Engineer: The target is an anti-sigma-factor antagonist from Halorhodospira, with this sequence: MTRAALENGVDGRWRVTGRLELDTVGALWPQGTALFTAEGGVCEIDLAGVERTDSAGVALLIDWTRQARAHGGRLCLCHVPQQLLAIVHASGAEGVLEIADEPA

The starting design is a 78-residue minibinder: SFEEIRRRLFEMFREWAREHGVSPEDEEELLELAEEAIDLYARFLASQDPDDELYREALSRVMAPQMEQMIEEFLRRQ

Computed backbone of the complex, before any changes:
Amino acid sequence: MTRAALENGVDGRWRVTGRLELDTVGALWPQGTALFTAEGGVCEIDLAGVERTDSAGVALLIDWTRQARAHGGRLCLCHVPQQLLAIVHASGAEGVLEIADEPA
Amino acid sequence: SFEEIRRRLFEMFREWAREHGVSPEDEEELLELAEEAIDLYARFLASQDPDDELYREALSRVMAPQMEQMIEEFLRRQ
């Protein structure tokens, strides 16, 4: 069973993989400091590898997004799974998250 | 502070549980089941800028349904 992981790819894009749920987000949360170093720039996070998520996973992304903006950058989420989008829409969080509409 | 926010979340959750019909006898078991979630959300809320309501509101809207679902699932098992 895969825990959650935050990894940087060779292309410079960050990736989240595994389960992004209540029992996994706590360990992942402090790793987000790596996402906040791009002053004025955009940090892209690829979510294609997220197998499952819940409200805690969305809450993590909201907080990471806030922290990135506080450091002068932006966090952009790509390949967002439908399960995650459903939670975002149900909670109205699309107003605080930047989600890319990228073709596959 | 984290401890103050955590205490308030437990108090709110306890009141919310009573509103849904959880008996005083069962409250402690429910709170134990919810402790991990409350700790996590208290940590998120404690990290927020008090002047930035946009993120605080979004966070609250995300976590409230999860907390209510915990109460409803607990009651179904009773």
């Amino acid at each position: 069973m895969t825990r959650a992981a935050l990894e940087n790819g060779v292309d410079g894009r960050w990736r989240v993989t595994g389960r992004l749920e209540l029992d996994t987000v706590g360990a992942l949360w402090p790793q987000g400091t790596a996402l906040f170093t791009a002053e004025g720039g955009v940090c892209e996070i690829d979510l294609a590898g997220v197998e499952r998520t819940d409200s805690a996973g969305v809450a993590l992304l909201i907080d990471w997004t806030r922290q990135a903006r506080a450091h002068g950058g932006r966090l952009c989420l790509c390949h967002v799974p439908q399960q995650l989008l459903a939670i975002v829409h149900a909670s109205g969080a699309e107003g605080v998250l930047e989600i890319a509409d990228e073709p596959a | 502070s984290f401890e103050e926010i955590r205490r308030r979340l437990f108090e709110m959750f306890r009141e919310w549980a009573r509103e849904h019909g959880v008996s005083p006898e069962d409250e402690e078991e429910l709170l134990e089941l919810a402790e991990e979630a409350i700790d996590l959300y208290a940590r998120f809320l404690a990290s927020q800028d008090p002047d930035d309501e946009l993120y605080r509101e979004a966070l609250s809207r995300v976590m409230a349904p999860q907390m209510e679902q915990m109460i409803e699932e607990f009651l179904r098992r009773q």

Where do they meet?

Analyst: All the structures and binding outcomes here come from computation rather than measurement. The site is mostly helical, with a nonpolar surface formed by target L22, V25, W29, A56, A59, L60, I62 and V96. Among and around these lie the polar target residues D23, D54, S55, D63, R66, R69 and S91. The binder's second helix runs across target L22, V25 and W29, its third helix covers target S55, I62 and V96, and the loop between them reaches target D63 and R66.

Engineer: With the starting design as the current lead, what does F44G do?

Analyst: That mutant is predicted to bind more weakly. Binder F44, in the second helix, rests against target W29, A59, L60 and D63, whereas glycine only grazes target D63 and R66. Nearby contacts shift too, and binder Q48 loses its hydrogen bonds to those same two residues. Removing the ring probably leaves a nonpolar patch poorly covered, and the change is not kept.

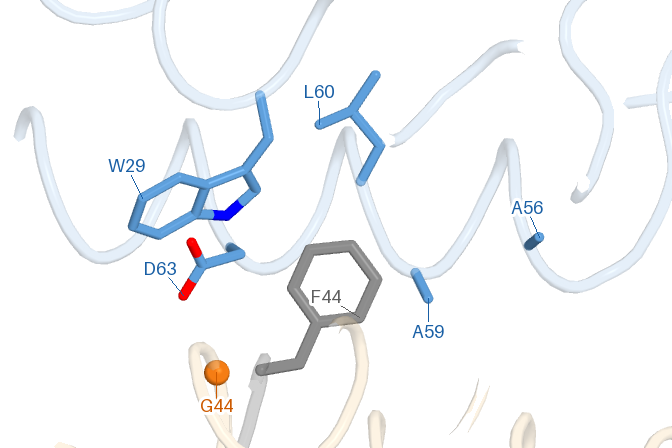
F44G with target W29, A56, A59, L60 and D63, showing the old side chain in gray, the new residue in orange and the target's residues in blue. In every panel, a dashed line is a polar contact in that particular model; the text goes by what most predictions agree on, which may be fewer bonds.

Engineer: What about Q48E, in the loop?

Analyst: Predicted binding is reduced. Binder Q48 hydrogen-bonds to target D63 and R66, while glutamate finds no lasting contact. An amide can both donate and accept hydrogen bonds, which suits a neighboring acid and base. A carboxylate can only accept, and may be repelled by target D63. Glutamine stays.

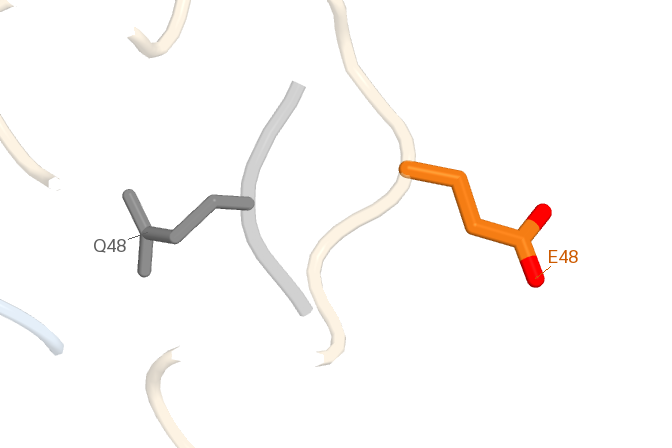
Q48E, with the old binder laid onto the new pose and no target residue near enough to be drawn.

Engineer: And L59F, in the third helix?

Analyst: It is less likely to bind, by the model. Binder L59 sits against target A59 and I62. Phenylalanine keeps target A59 but trades I62 for W29. Binder Y55 and Q66 gain contacts, yet binder Q48 loses its hydrogen bonds. The larger ring may alter how the helices settle on the target, so leucine is retained.

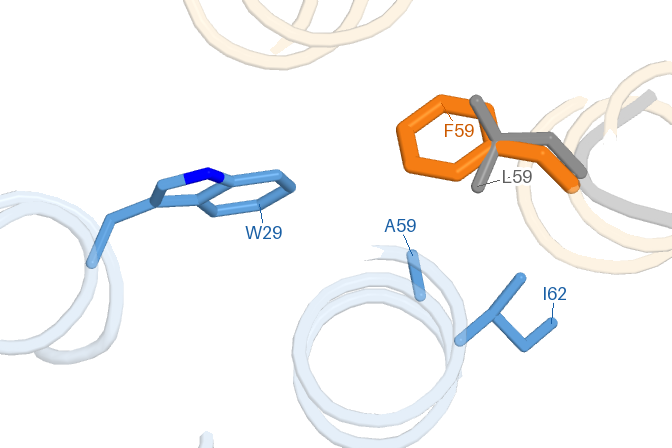
L59F with target W29, A59 and I62.

Engineer: How does Y41F/R43V fare?

Analyst: It is predicted to bind far more weakly and is set aside. Binder Y41, in the second helix, hydrogen-bonds to the backbone of target A56. Phenylalanine lacks the hydroxyl and holds no stable contact. Valine at binder position 43 still touches target W29, as arginine does, while binder L40 slips off target L22. The missing hydroxyl is a plausible cause, but the two changes are not separated.

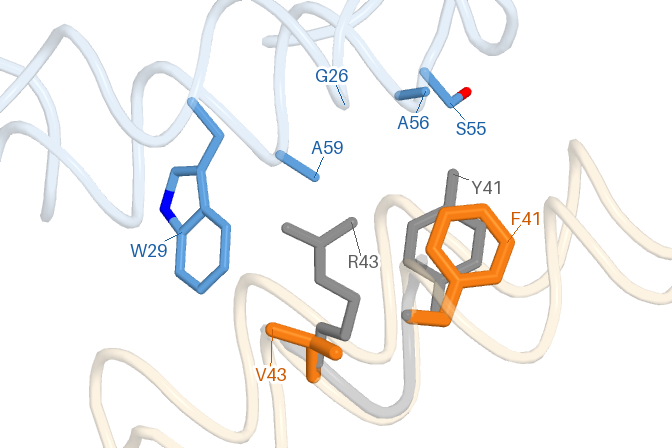
Y41F/R43V with target G26, W29, S55, A56 and A59.

Engineer: What happens with E36Y/L54Y?

Analyst: Predicted binding is greatly reduced. In the current lead, binder E36 in the second helix touches target L22, and binder L54 in the third touches target V96. The mutant cannot be placed reliably on the target, so there are no new contacts to explain the result. Neither tyrosine is kept.

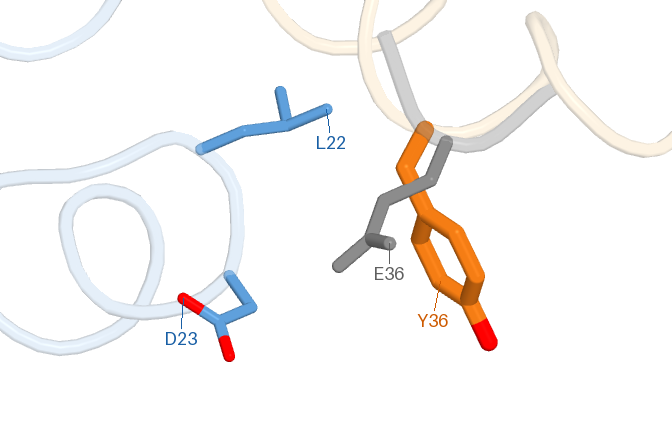
E36Y with target L22 and D23, the mutant laid onto the earlier design's pose.

Engineer: And E36R/L54E, at the same positions?

Analyst: This mutant is predicted to bind more tightly and becomes the current lead. Where glutamate touched target L22, binder R36 lies against target D23 and forms a salt bridge with it. Binder E54 still touches target V96, as leucine did. Replacing a negative charge with a positive one near an aspartate is the likelier explanation, though L54E could contribute too.

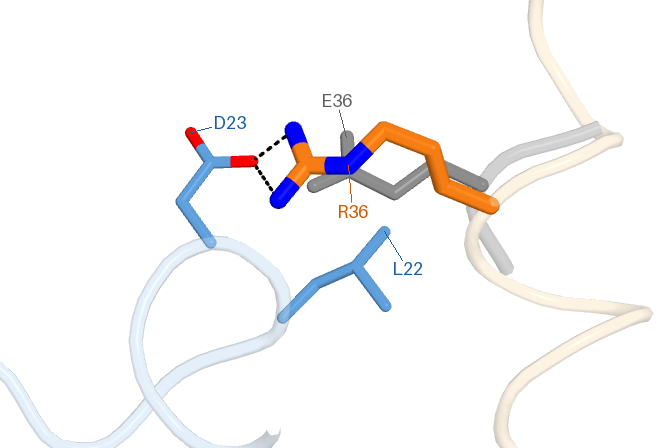
E36R with target L22 and D23.

Engineer: On that background, what does A58G/L59K do?

Analyst: It is much less likely to bind, by the model, and the current lead stands. Binder A58 touches target V96, and binder L59 covers target A59 and I62, but the mutant has no dependable placement. Glycine can destabilize a helix, and lysine would bring a charge onto a nonpolar surface. Either could be responsible.

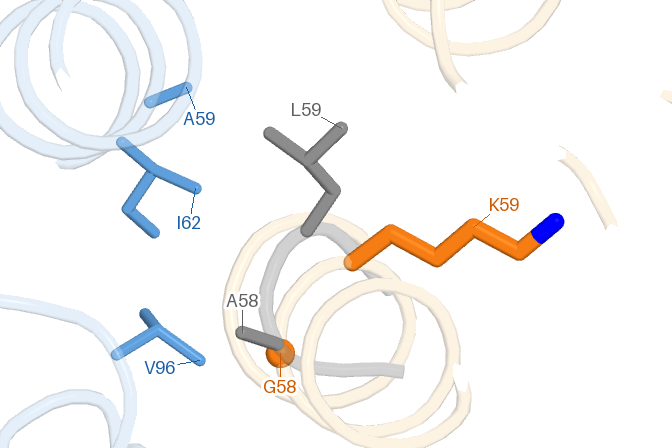
A58G/L59K with target A59, I62 and V96, the mutant laid onto the earlier design's pose.

Engineer: What about F44L?

Analyst: Predicted binding is essentially unchanged. Leucine keeps the contacts with target W29, A59 and D63 and gives up L60, while binder L40 picks up target A56. Taken with the glycine result, this suggests that the position needs nonpolar bulk, which need not be aromatic. The current lead keeps F44.

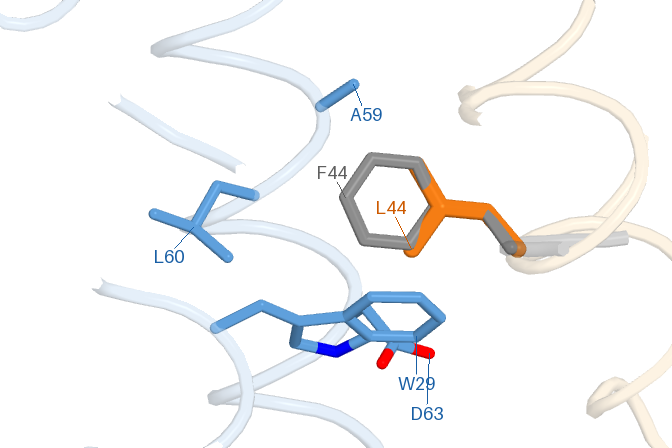
F44L with target W29, A59, L60 and D63.

Engineer: How does P65H compare?

Analyst: Predicted binding is improved, and the change is carried forward. Binder P65, in the third helix, has no persistent contact, whereas histidine hydrogen-bonds to target S55. Meanwhile, binder V62 loses its backbone hydrogen bond to target S55, and binder S47 loses its bonds to target D63 and R66. The new bond may outweigh these losses, and removing a proline may also let the helix take a more suitable shape.

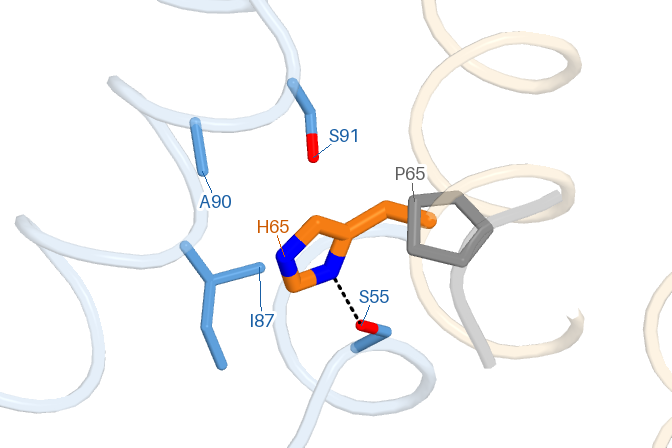
P65H with target S55, I87, A90 and S91.

Engineer: And R43K?

Analyst: It is predicted to bind about as tightly as the current lead, so arginine stays. Both side chains lie against target W29, presumably through their long hydrocarbon stems. Binder V62 loses contact with target S91 at no evident cost.

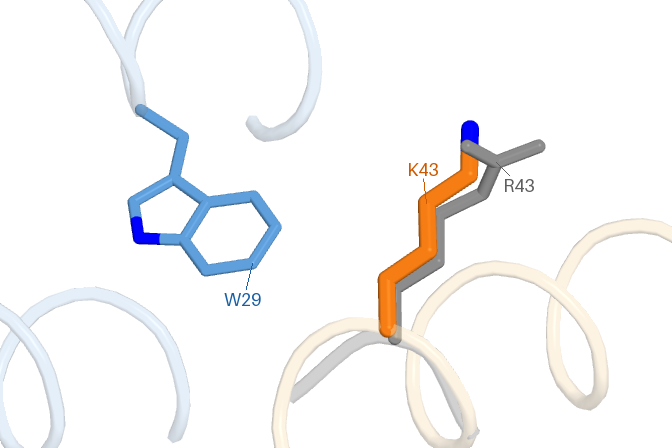
R43K with target W29.

Engineer: What does L40G do?

Analyst: The mutant is predicted to bind much more weakly. Binder L40, in the second helix, nestles against target L22 and V25, and glycine reaches neither. Its neighbors suffer too: binder R36 loses its salt bridge to target D23, binder Y41 its bond to target A56, and binder F44 its contact with target L60. The leucine appears to seat this whole stretch of helix, and it is retained.

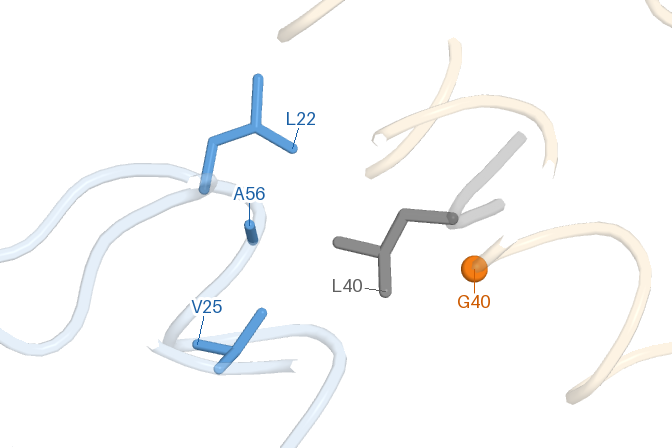
L40G with target L22, V25 and A56.

Engineer: What about L40D/L59Y?

Analyst: Predicted binding falls sharply, and neither change is kept. Binder L40 covers target L22 and V25, and binder L59 covers target A59 and I62, but the mutant's position is too uncertain to assign contacts. Aspartate would put a charge against nonpolar side chains, and tyrosine may fit awkwardly, as phenylalanine seems to at that position. Their separate effects are unknown.

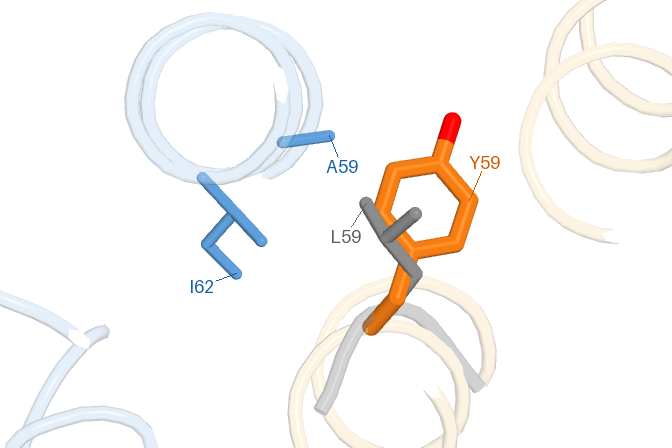
L59Y with target A59 and I62.

Engineer: How does Y41L/A58G come out?

Analyst: By the model, it is far less likely to bind. In the current lead, binder Y41 hydrogen-bonds to the backbone of target S55 and A56 and touches target A59. Leucine does none of this. Binder G58 only brushes target I62 and A93, where alanine rests on target V96. Binder H65 also loses its bond to target S55, and new contacts from binder D52 and M63 do not compensate. Loss of the tyrosine is again a suspect, although the glycine may share the blame. The mutant is dropped.

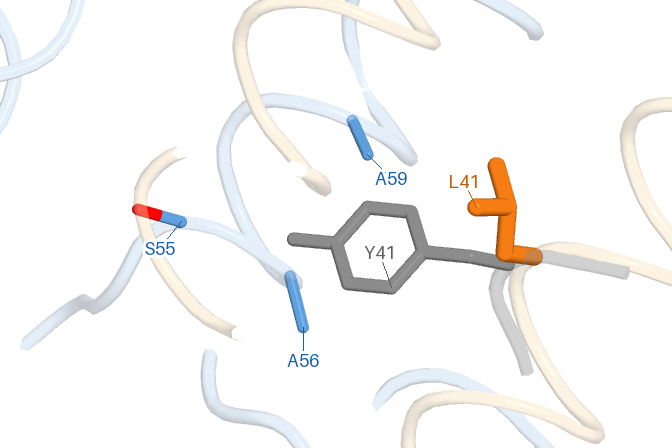
Y41L with target S55, A56 and A59.

Engineer: And F44R/Q48E?

Analyst: It is predicted to bind more weakly, so the current lead stays. Binder R44 keeps target W29 but loses A59, L60 and D63, and binder E48 again lacks glutamine's hydrogen bonds. Binder L40 moves from target L22 and V25 to W29, and binder Y41 loses its bond to target A56, though binder D52 gains a salt bridge to target R66. Arginine probably suits the nonpolar patch poorly, but Q48E alone already lowers predicted binding.

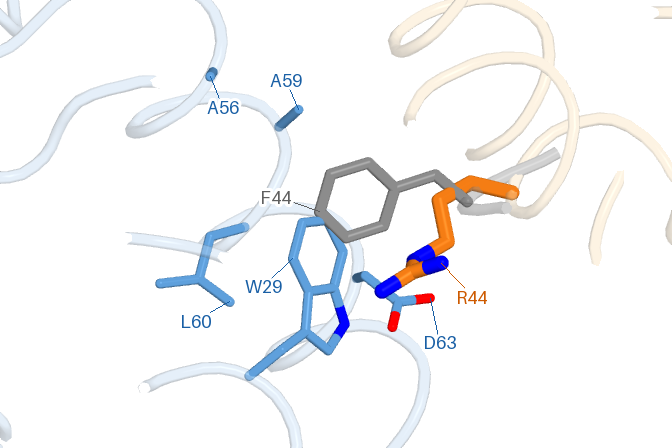
F44R with target W29, A56, A59, L60 and D63.

Engineer: What happens with L40F/F44A?

Analyst: Predicted binding is reduced, and the pair is not adopted. Binder F40 keeps target L22 and V25 and extends to target A56 and A59. Binder A44 retains only target W29, and binder L59 loses target I62. Extra bulk at position 40 apparently does not make up for its removal one helical turn away.

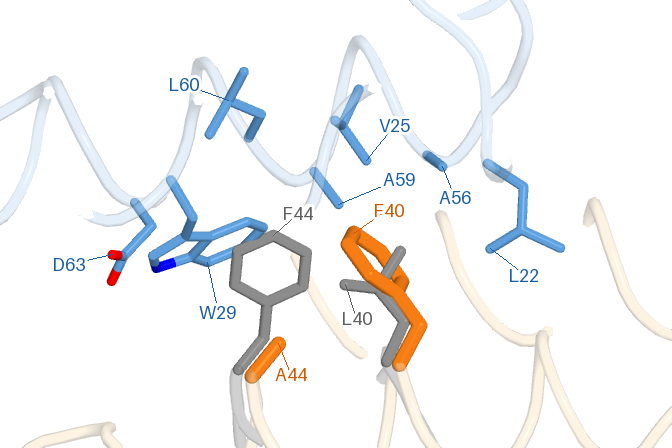
L40F/F44A with target L22, V25, W29, A56, A59, L60 and D63.

Engineer: What about Q66H?

Analyst: This mutant is more likely to bind, by the model, and becomes the current lead. Binder Q66, in the third helix, rests against target S55 just before the change, and histidine does the same afterward. The contacts do not explain the gain.

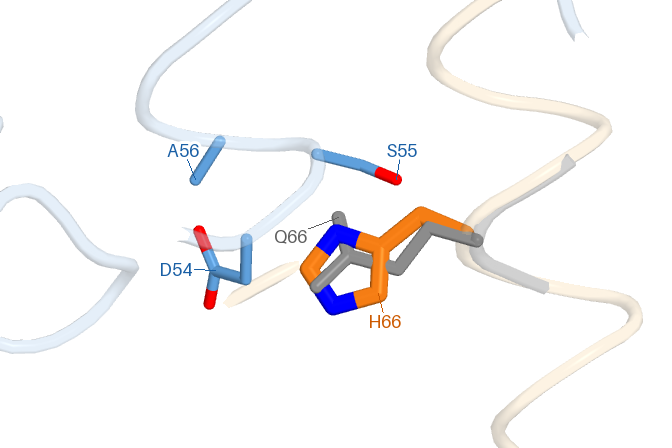
Q66H with target D54, S55 and A56.

Engineer: How does L40Y/Y41H fare?

Analyst: It is predicted to bind more weakly. Binder Y40 keeps leucine's contacts with target L22, V25 and A56 and adds a hydrogen bond to the backbone of target A56. Binder H41, however, gives up tyrosine's bond to that backbone and only skims target S55, A56 and A59. Supplying the bond from the adjacent position does not seem to replace the original arrangement, so binder L40 and Y41 stay.

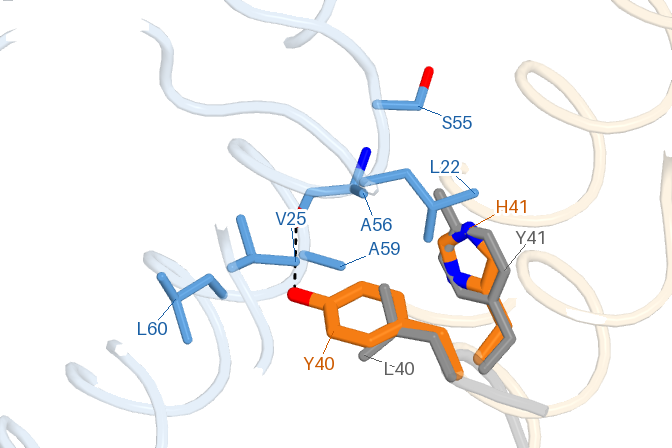
L40Y/Y41H with target L22, V25, S55, A56, A59 and L60.

Engineer: And D52E, in the loop?

Analyst: Predicted binding is about the same, and the change is not kept. Binder D52 has no regular partner in the current lead, while the longer glutamate forms a salt bridge with target R66. Binder S47 gains a hydrogen bond to that arginine, but binder Q48 loses its bonds to target D63 and R66. One polar network may simply be replacing another.

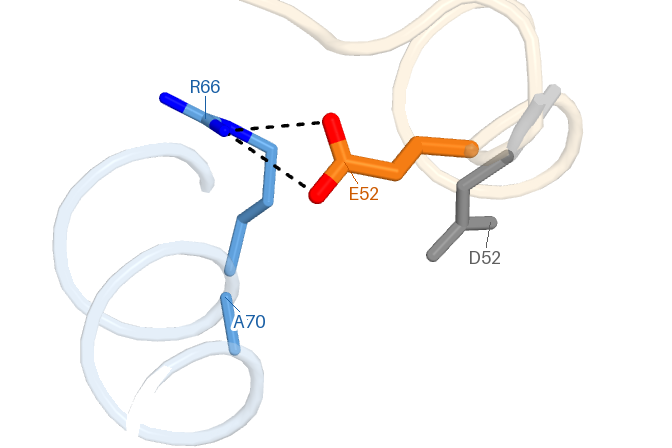
D52E with target R66 and A70.

Engineer: Which design is best overall?

Analyst: The one carrying E36R/L54E/P65H/Q66H. It is predicted to bind far more tightly than the starting design, and its interface is modelled with confidence. Its sequence is: SFEEIRRRLFEMFREWAREHGVSPEDEEELLELAERAIDLYARFLASQDPDDEEYREALSRVMAHHMEQMIEEFLRRQ

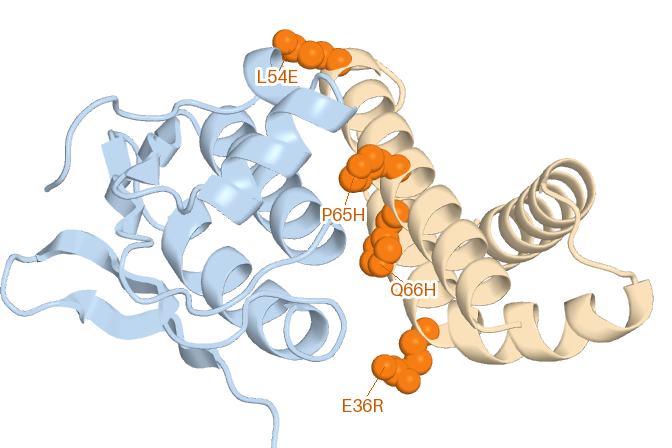
The whole final complex, with the target in pale blue, the binder in pale orange and the side chains that differ from the start as orange spheres.

Engineer: So what does this target want from a binder?

Analyst: The predictions favor a well-fitted nonpolar core. That means leucine at binder position 40 against target L22 and V25, phenylalanine or leucine at binder 44 against target W29 and A59, and leucine at binder 59 against target A59 and I62. Arginine and lysine serve about equally at binder 43, beside target W29.

Around that core, they favor polar groups matched to their partners: binder Y41 to the backbone of target A56, binder Q48 to target D63 and R66, and histidines at binder 65 and 66 beside target S55. They also favor binder R36 near target D23, together with binder E54. The evidence for positions 36, 41 and 54 comes only from paired changes.

They disfavor glycine at binder 40 or 44, an acid at 48 and an aromatic ring at 59. Mutants that put a charge in the core, replace binder Y41 or place glycine at binder 58 also lose predicted binding, though always alongside another change. An added hydrogen bond or salt bridge does not guarantee a predicted gain, so weigh each against the contacts it displaces.